# Recognizing a Nonpolar Patch Among Charges on a DUF5611 Protein

The site on this DUF5611 domain-containing protein posed a problem of mixed chemistry. Its helices displayed leucines and alanines among lysines, arginines and glutamates, while a nearby strand offered backbone hydrogen bonds. A binder had to cover nonpolar surface while accommodating groups that are costly to take out of water. All structures and binding outcomes here were computed predictions, not measurements.

Target sequence: MVREYPIKRGHYKHIEGDKLRKIIEDFFGHVEERNGKYYTSFGSLAKIEIYLKDKRTLVVSTTPKETYSKEEALETLRRYNRFLDVVTGYTAKERAEKLKKSVLKSEK

Starting 89-residue minibinder: GLEYKKAFKKAVKIAKQLPADQPQINIIEKVYSDEEEENEEAEENVEDLIYNLEYAVLYAAKQNPKYKPKAKKASKKIRKALAKYKASQ

This is the structural model for those sequences.
């Protein structure tokens, strides 16, 4: 349910201040902010909670709806992936490769 | 072709055995579970969705190292699906 995503070095300038809130609103719609965290919903997700752990770490928590159409599922995947690209500065490939190195290189 | 979808379905099955209750896994399963589904908008960004599935399974192992063997197996299946997808393009 909760995932951390690394943010590319030097990318924080694009999401600092009110910029992250605006990006979230552009991708998912109405955003509520409480205690430094952002809350919204979209498509197949009943709840999306977003915050910055620090300048290099995006935290996202999601709660799926009980039911949703295939069309809702597809659009949600597209927006979620593009949102991560914009906010982190990494592509899906880059995110997977970085995590793979971190997870599989930590033990021999 | 449908060969990458079959490999992807096997990878999703393994991914669901991990504590990776992630929007991508459940959503991807819904989109790609039917072999006779029309080729629609789902074929856009297929490569990105495959990478996002790999992220989900690896993240489960990051949270709990005891899942590393299963996550590694799932990652290999996902990469096989990716290779089949690229070969079909």
């Amino acid at each position: 349910m909760v995932r951390e995503y690394p943010i590319k070095r030097g990318h924080y300038k694009h999401i600092e201040g009110d910029k992250l809130r605006k990006i979230i609103e552009d991708f998912f719609g109405h955003v509520e902010e409480r205690n430094g965290k952002y809350y919204t919903s979209f498509g197949s997700l009943a709840k999306i909670e977003i915050y910055l752990k620090d300048k290099r770490t995006l935290v996202v928590s999601t709660t799926p709806k009980e039911t949703y159409s295939k069309e809702e599922a597809l659009e949600t995947l597209r927006r979620y992936n593009r949102f991560l690209d914009v906010v982190t500065g990494y592509t899906a490939k880059e995110r997977a490769e970085k995590l793979k190195k971190s997870v599989l290189k930590s033990e021999k | 072709g449908l060969e990458y979808k079959k490999a992807f379905k096997k990878a999703v099955k393994i991914a669901k055995q991990l504590p990776a209750d992630q929007p991508q896994i459940n959503i991807i399963e819904k989109v790609y579970s039917d072999e006779e589904e029309e080729n629609e908008e789902a074929e856009e960004n297929v490569e990105d969705l495959i990478y996002n599935l790999e992220y989900a399974v690896l993240y489960a192992a990051k949270q709990n190292p005891k899942y590393k063997p299963k996550a590694k197996k799932a990652s290999k299946k996902i990469r096989k699906a990716l290779a089949k997808y690229k070969a079909s393009q």

The binder met the target mainly through its helices 2 and 3. Each candidate carried edits to the best binder so far, called the baseline, and was compared with it.

## Binder helices 2 and 3 and their connecting loop

The first candidate combined K30V and Y51F. Binder K30, in helix 2, had lain along target Y68, S69 and K70, hydrogen bonding to the Y68 backbone. Binder Y51, in helix 3, had covered target A92, K93 and A96. Predicted binding moved in neither direction. V30 touched only target K70, while F51 kept the tyrosine's partners, suggesting that both the lysine's hydrogen bond and the tyrosine's hydroxyl were dispensable.

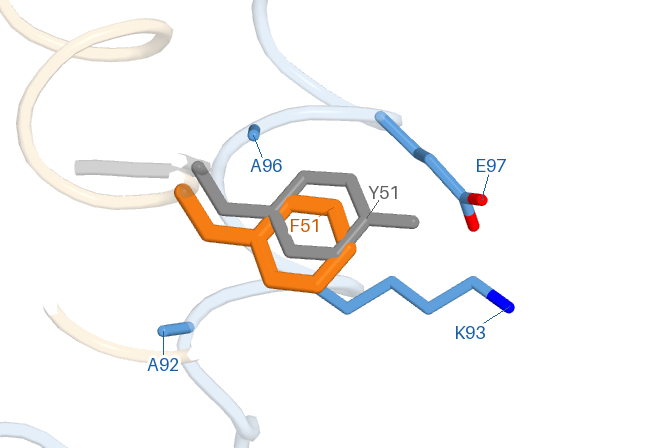
Y51F is shown with target A92, K93, A96 and E97, with the old side chain gray, the new one orange and target residues blue. Only one of the repeated predictions is pictured each time, with dashes for its possible hydrogen bonds; the text goes by what most predictions agree on, which may be fewer bonds.

Next came E37D and A42D. The loop glutamate had formed a salt bridge with target K70, and the helix 3 alanine had rested against target L74. The modelled interaction was neither stronger nor weaker than the baseline's. Neither aspartate held a steady target contact, so the lost interactions probably contributed little.

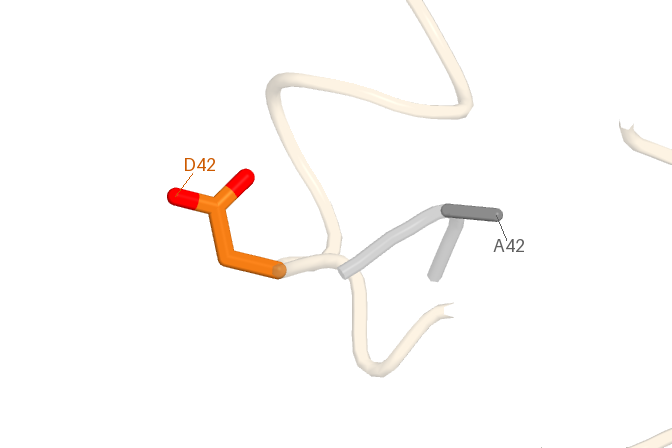
A42D is shown with the old binder laid onto the new pose and no target residue near enough to draw.

K30R and E37I replaced the lysine beside target Y68 and the glutamate paired with target K70. This form was predicted to perform on a par with the baseline. R30 still met target Y68, without the hydrogen bond, and I37 only grazed target K70. Exposed polar pairs often gain little over contact with water, which may have applied here.

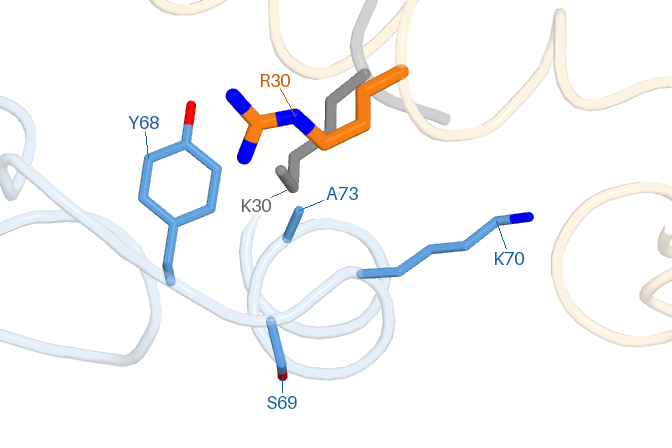
K30R is shown with target Y68, S69, K70 and A73.

In helix 3, E41Q and N45Y changed a glutamate bridged to target R78 and an asparagine that brushed the same arginine. Computed binding showed no clear shift. Q41 made only faint contact with target L74, while Y45 lay against target R78. The ring may have offset the lost bridge, or neither mattered much.

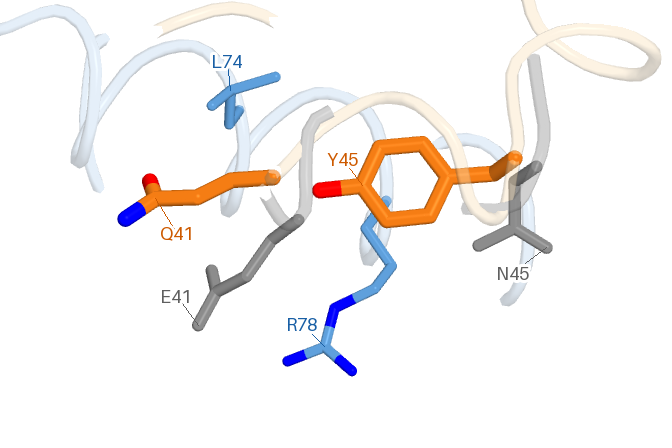
N45Y and E41Q are shown with target L74 and R78.

In helix 2, Q24I and K30E altered the residues facing target R3 and the target's Y68 to K70 stretch, respectively. Relative to the baseline, the predicted interaction was about as strong. I24 met target L77 instead, and E30 scarcely reached target K70. Even a charge reversal at binder position 30 thus appeared tolerable.

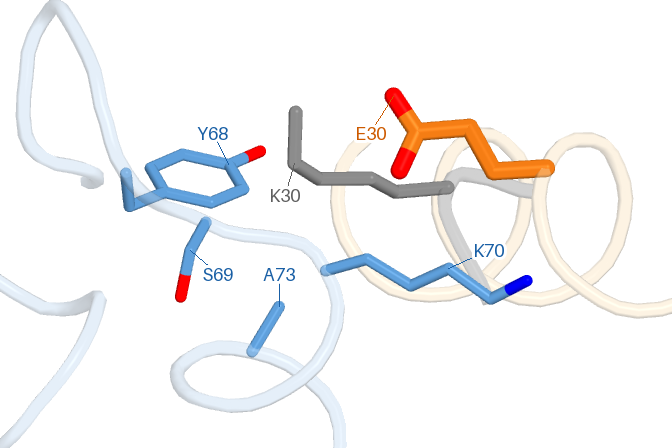
K30E is shown with target Y68, S69, K70 and A73.

E41Q and the helix 4 edit R79H replaced the salt-bridge partners of target R78 and E97, respectively. The candidate was expected to bind much like the baseline. Both bridges disappeared, leaving Q41 against target L74 and H79 just within reach of target K100. Neither bridge seemed essential, although removing the arginine may also have eased repulsion from that lysine.

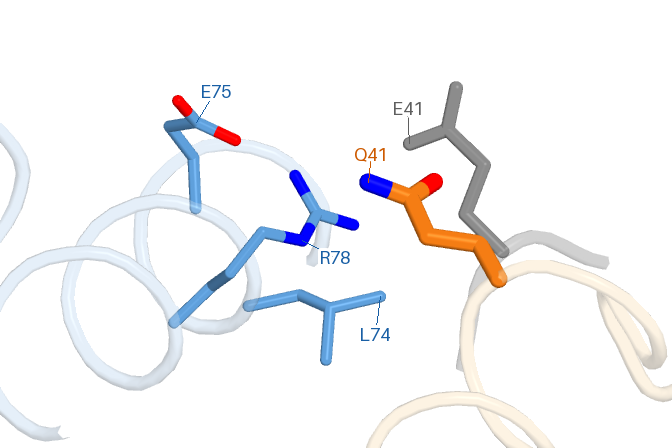
E41Q is shown with target L74, E75 and R78.

## The target's first strand and its surroundings

D21T and E37I changed two loop acids, the first skimming target M1 and the second bridged to target K70. Predicted binding held level. T21 remained marginal, while I37 leaned on the lysine, and binder N52 gained a hydrogen bond to target R95. Neither acid appeared necessary in this setting.

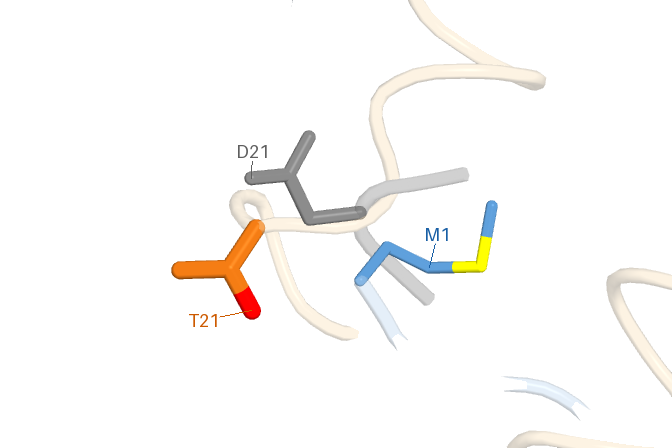
D21T is shown with target M1.

Q24N shortened a neighbor of target R3. Its companion in helix 3, Y55A, removed a ring that had touched target R3, Y5, R95 and L99 and hydrogen bonded to the target's E4 backbone. The computed interaction came out neither stronger nor weaker. N24 grazed target L77, A55 met target A96, and binder E54 lost its bridge to target K100. The contacts did not explain why losing so large a side chain was tolerated.

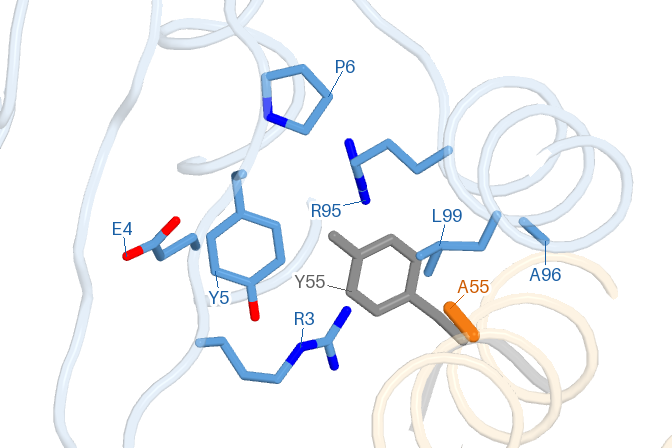
Y55A is shown with target R3, E4, Y5, P6, R95, A96 and L99.

D21E lengthened the acid near target M1, and K30Q replaced the hydrogen bond donor to target Y68. In the prediction, this form matched the baseline, which remained the starting design. E21 reached target M1, formed a salt bridge with target R3 and hydrogen bonded to target T62. Losses may have cancelled these gains, since Q30 only brushed target K70 and binder E41 lost its bridge to target R78.

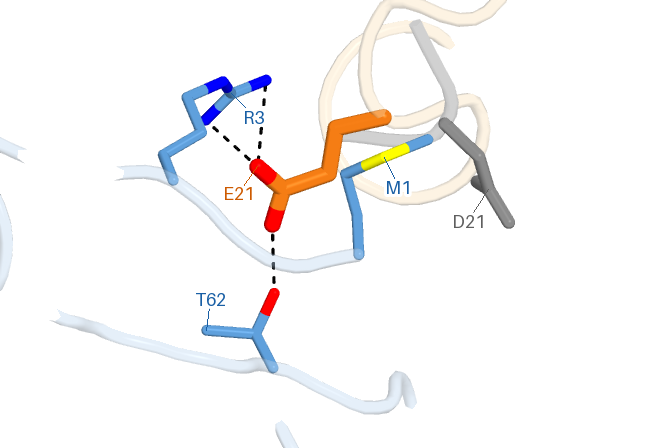
D21E is shown with target M1, R3 and T62.

## Target L77 and the flanking charges

I28E and Y59S were tried together. The helix 2 isoleucine had touched target L77, and the helix 3 tyrosine had met target R3, E4 and L99, with a hydrogen bond to the E4 backbone. Predicted binding moved upward, and both edits entered the baseline. E28 still lay against target L77, S59 retained only a trace of contact with target L99, and binder K30 gained target A73. Glutamate may have suited this border by offering methylenes to the leucine and a charge to water, but the contacts gave no clear explanation, and neither edit was isolated.

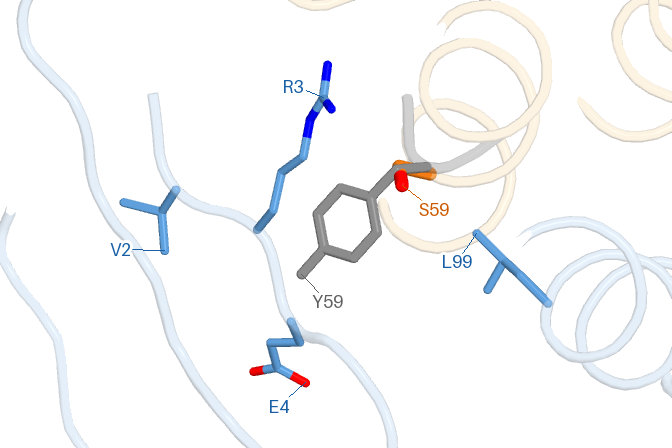
Y59S is shown with target V2, R3, E4 and L99.

K30Q was then paired with E54W. The lysine had spanned target Y68, S69, K70 and A73, and the helix 3 glutamate had bridged to target K100. The edits made the modelled interaction far weaker than the new baseline's. The binder shifted, with Q30 against target Y68 and W54 against target V103 and E107, and binder D21 lost a bridge to target R3. Because K30Q and loss of the bridge to target K100 had each been tolerated earlier, tryptophan's bulk was the likelier cause.

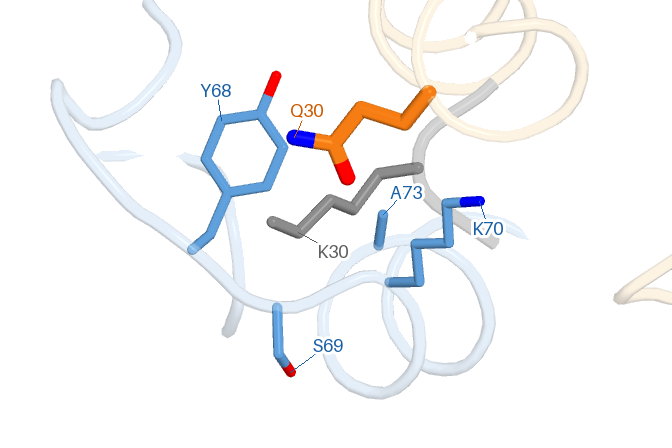
K30Q is shown with target Y68, S69, K70 and A73.

E28N and E37P replaced the glutamates touching target L77 and K70, respectively. This form was predicted to perform worse than the baseline. Each new residue made only glancing contact with the old partner. Asparagine's shorter reach or proline's constraint on the loop could have been responsible.

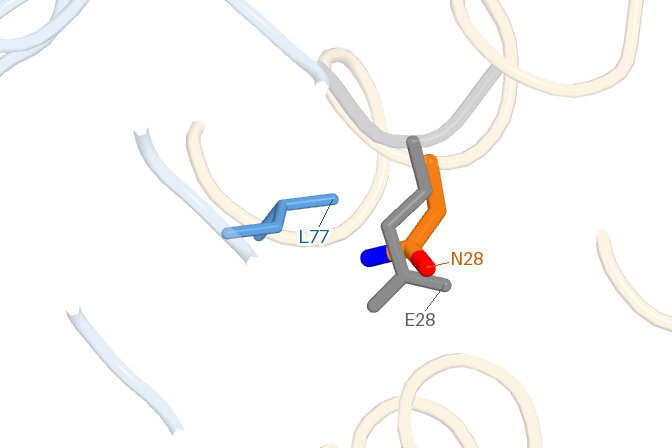
E28N is shown with target L77.

Q24D changed a glutamine loosely neighboring target R3, T62, L77 and Y80. It came with E41M, at a glutamate that had touched target L74 and bridged to target R78, close to the like charge of target E75. Computed binding moved downward. D24 paired with target R3 as binder D21 lost that bridge, M41 kept only target L74, and binder E54 lost its bridge to target K100. The new ion pair may simply have displaced an existing one while other losses accumulated.

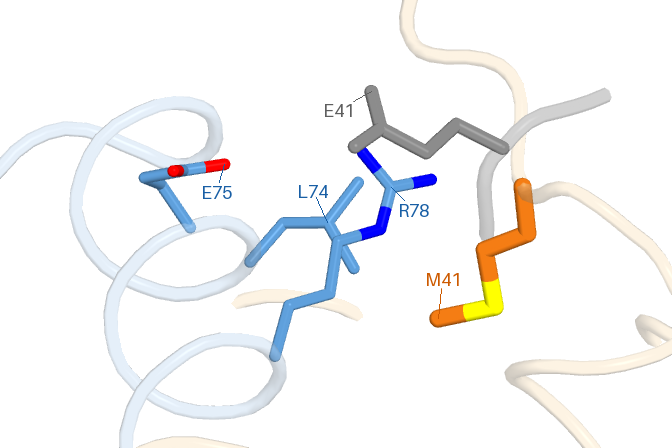
E41M is shown with target L74, E75 and R78.

## The surface around target Y68, A73 and L74

I27M and S59Y changed a helix 2 isoleucine seated on target Y68, A73 and L77, and the serine that skimmed target L99. The predicted interaction grew stronger, and this candidate became the baseline. M27 kept the isoleucine's partners and extended to target S44 and L45, plausibly because its longer, unbranched chain could reach that loop. The restored Y59 regained target R3, L99 and the E4 backbone hydrogen bond, and binder K62 bridged to target E4. Either edit or both could have helped.

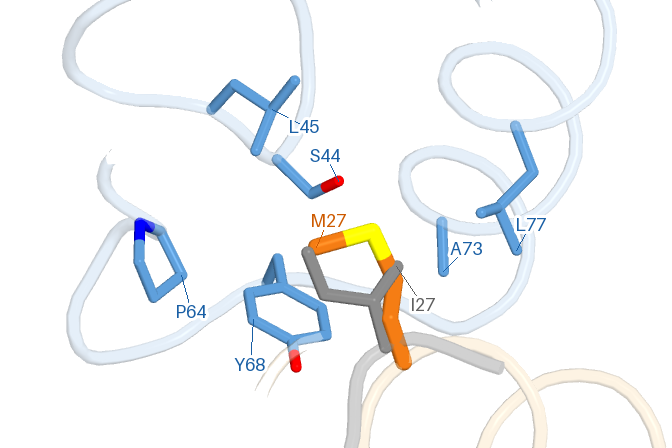
I27M is shown with target S44, L45, P64, Y68, A73 and L77.

L18F and L49F enlarged a loop leucine with no lasting target contact and a helix 3 leucine touching target L77. The candidate was modelled as on a par with the baseline and was not kept. F18 stayed out of the interface, while F49 spread over target L74, L77 and R78. There seemed to be room for a ring, but no evident reward.

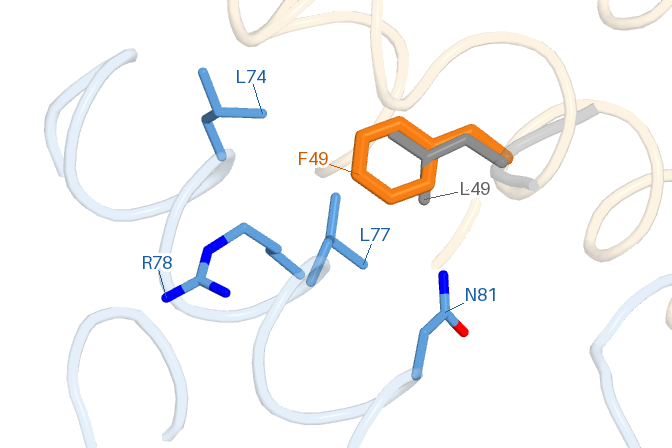
L49F is shown with target L74, L77, R78 and N81.

M27I and A42W replaced the methionine reaching target S44 and L45 and an alanine lightly touching target L74. Predicted binding fell steeply. I27 no longer reached that target loop, W42 only grazed target L74, and binder E37 and E41 lost their bridges to target K70 and R78. Shorter reach and poorly accommodated bulk may both have contributed.

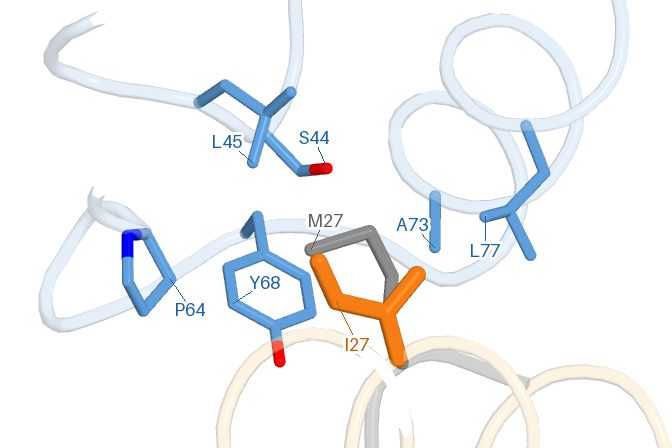
M27I is shown with target S44, L45, P64, Y68, A73 and L77.

V31M and E37K altered a helix 2 valine resting on target A73 and L74 and the glutamate paired with target K70. Relative to the baseline, the computed interaction was weaker. M31 kept the valine's partners, K37 found no stable partner, and binder L49 lost target L77. Since the loop's bridge had been dispensable before, crowding by methionine or repulsion between the lysines seemed likelier than its loss alone.

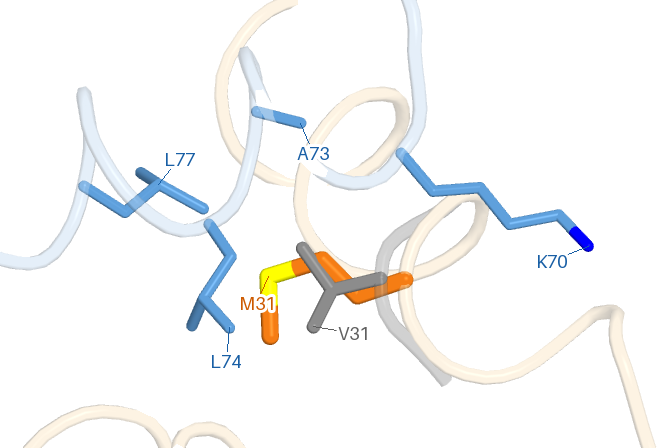
V31M is shown with target K70, A73, L74 and L77.

## The whole interface

The best design was the candidate made by I27M and S59Y. With its tyrosine restored, it differed from the start only by I27M and I28E, and it ranked far above the start in a confidently predicted complex.

Final sequence: GLEYKKAFKKAVKIAKQLPADQPQINMEEKVYSDEEEENEEAEENVEDLIYNLEYAVLYAAKQNPKYKPKAKKASKKIRKALAKYKASQ

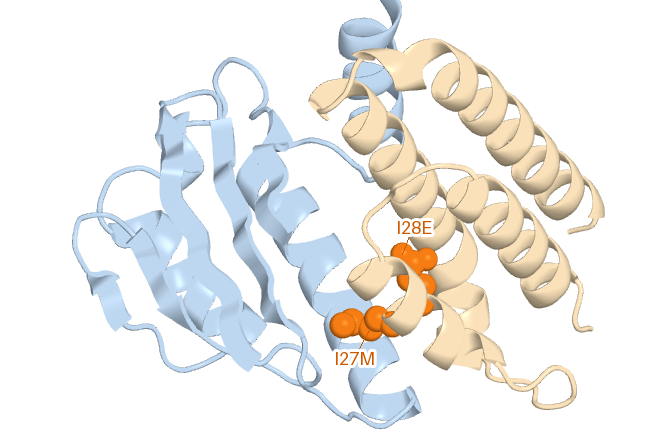
The final complex is shown with the target pale blue, the binder pale orange and side chains that differ from the start as orange spheres.

The predictions favored a long, flexible, nonpolar side chain at binder position 27, reaching from target A73 and L77 to S44 and L45, together with glutamate at position 28 beside target L77. Binder V31 and L49 completed this nonpolar cover. In the best design, binder Y55 and Y59 hydrogen bonded to the target's strand and binder D21, E37 and E41 paired with target R3, K70 and R78, although each was replaced in some candidate without a net predicted loss. Binder position 30 accepted varied chemistry.

The predictions disfavored candidates with tryptophan at binder position 42 or 54 most strongly. They also ran against E28N with E37P, Q24D with E41M, and V31M with E37K. All these cautions rested on paired edits, so they applied most securely to the combinations tried.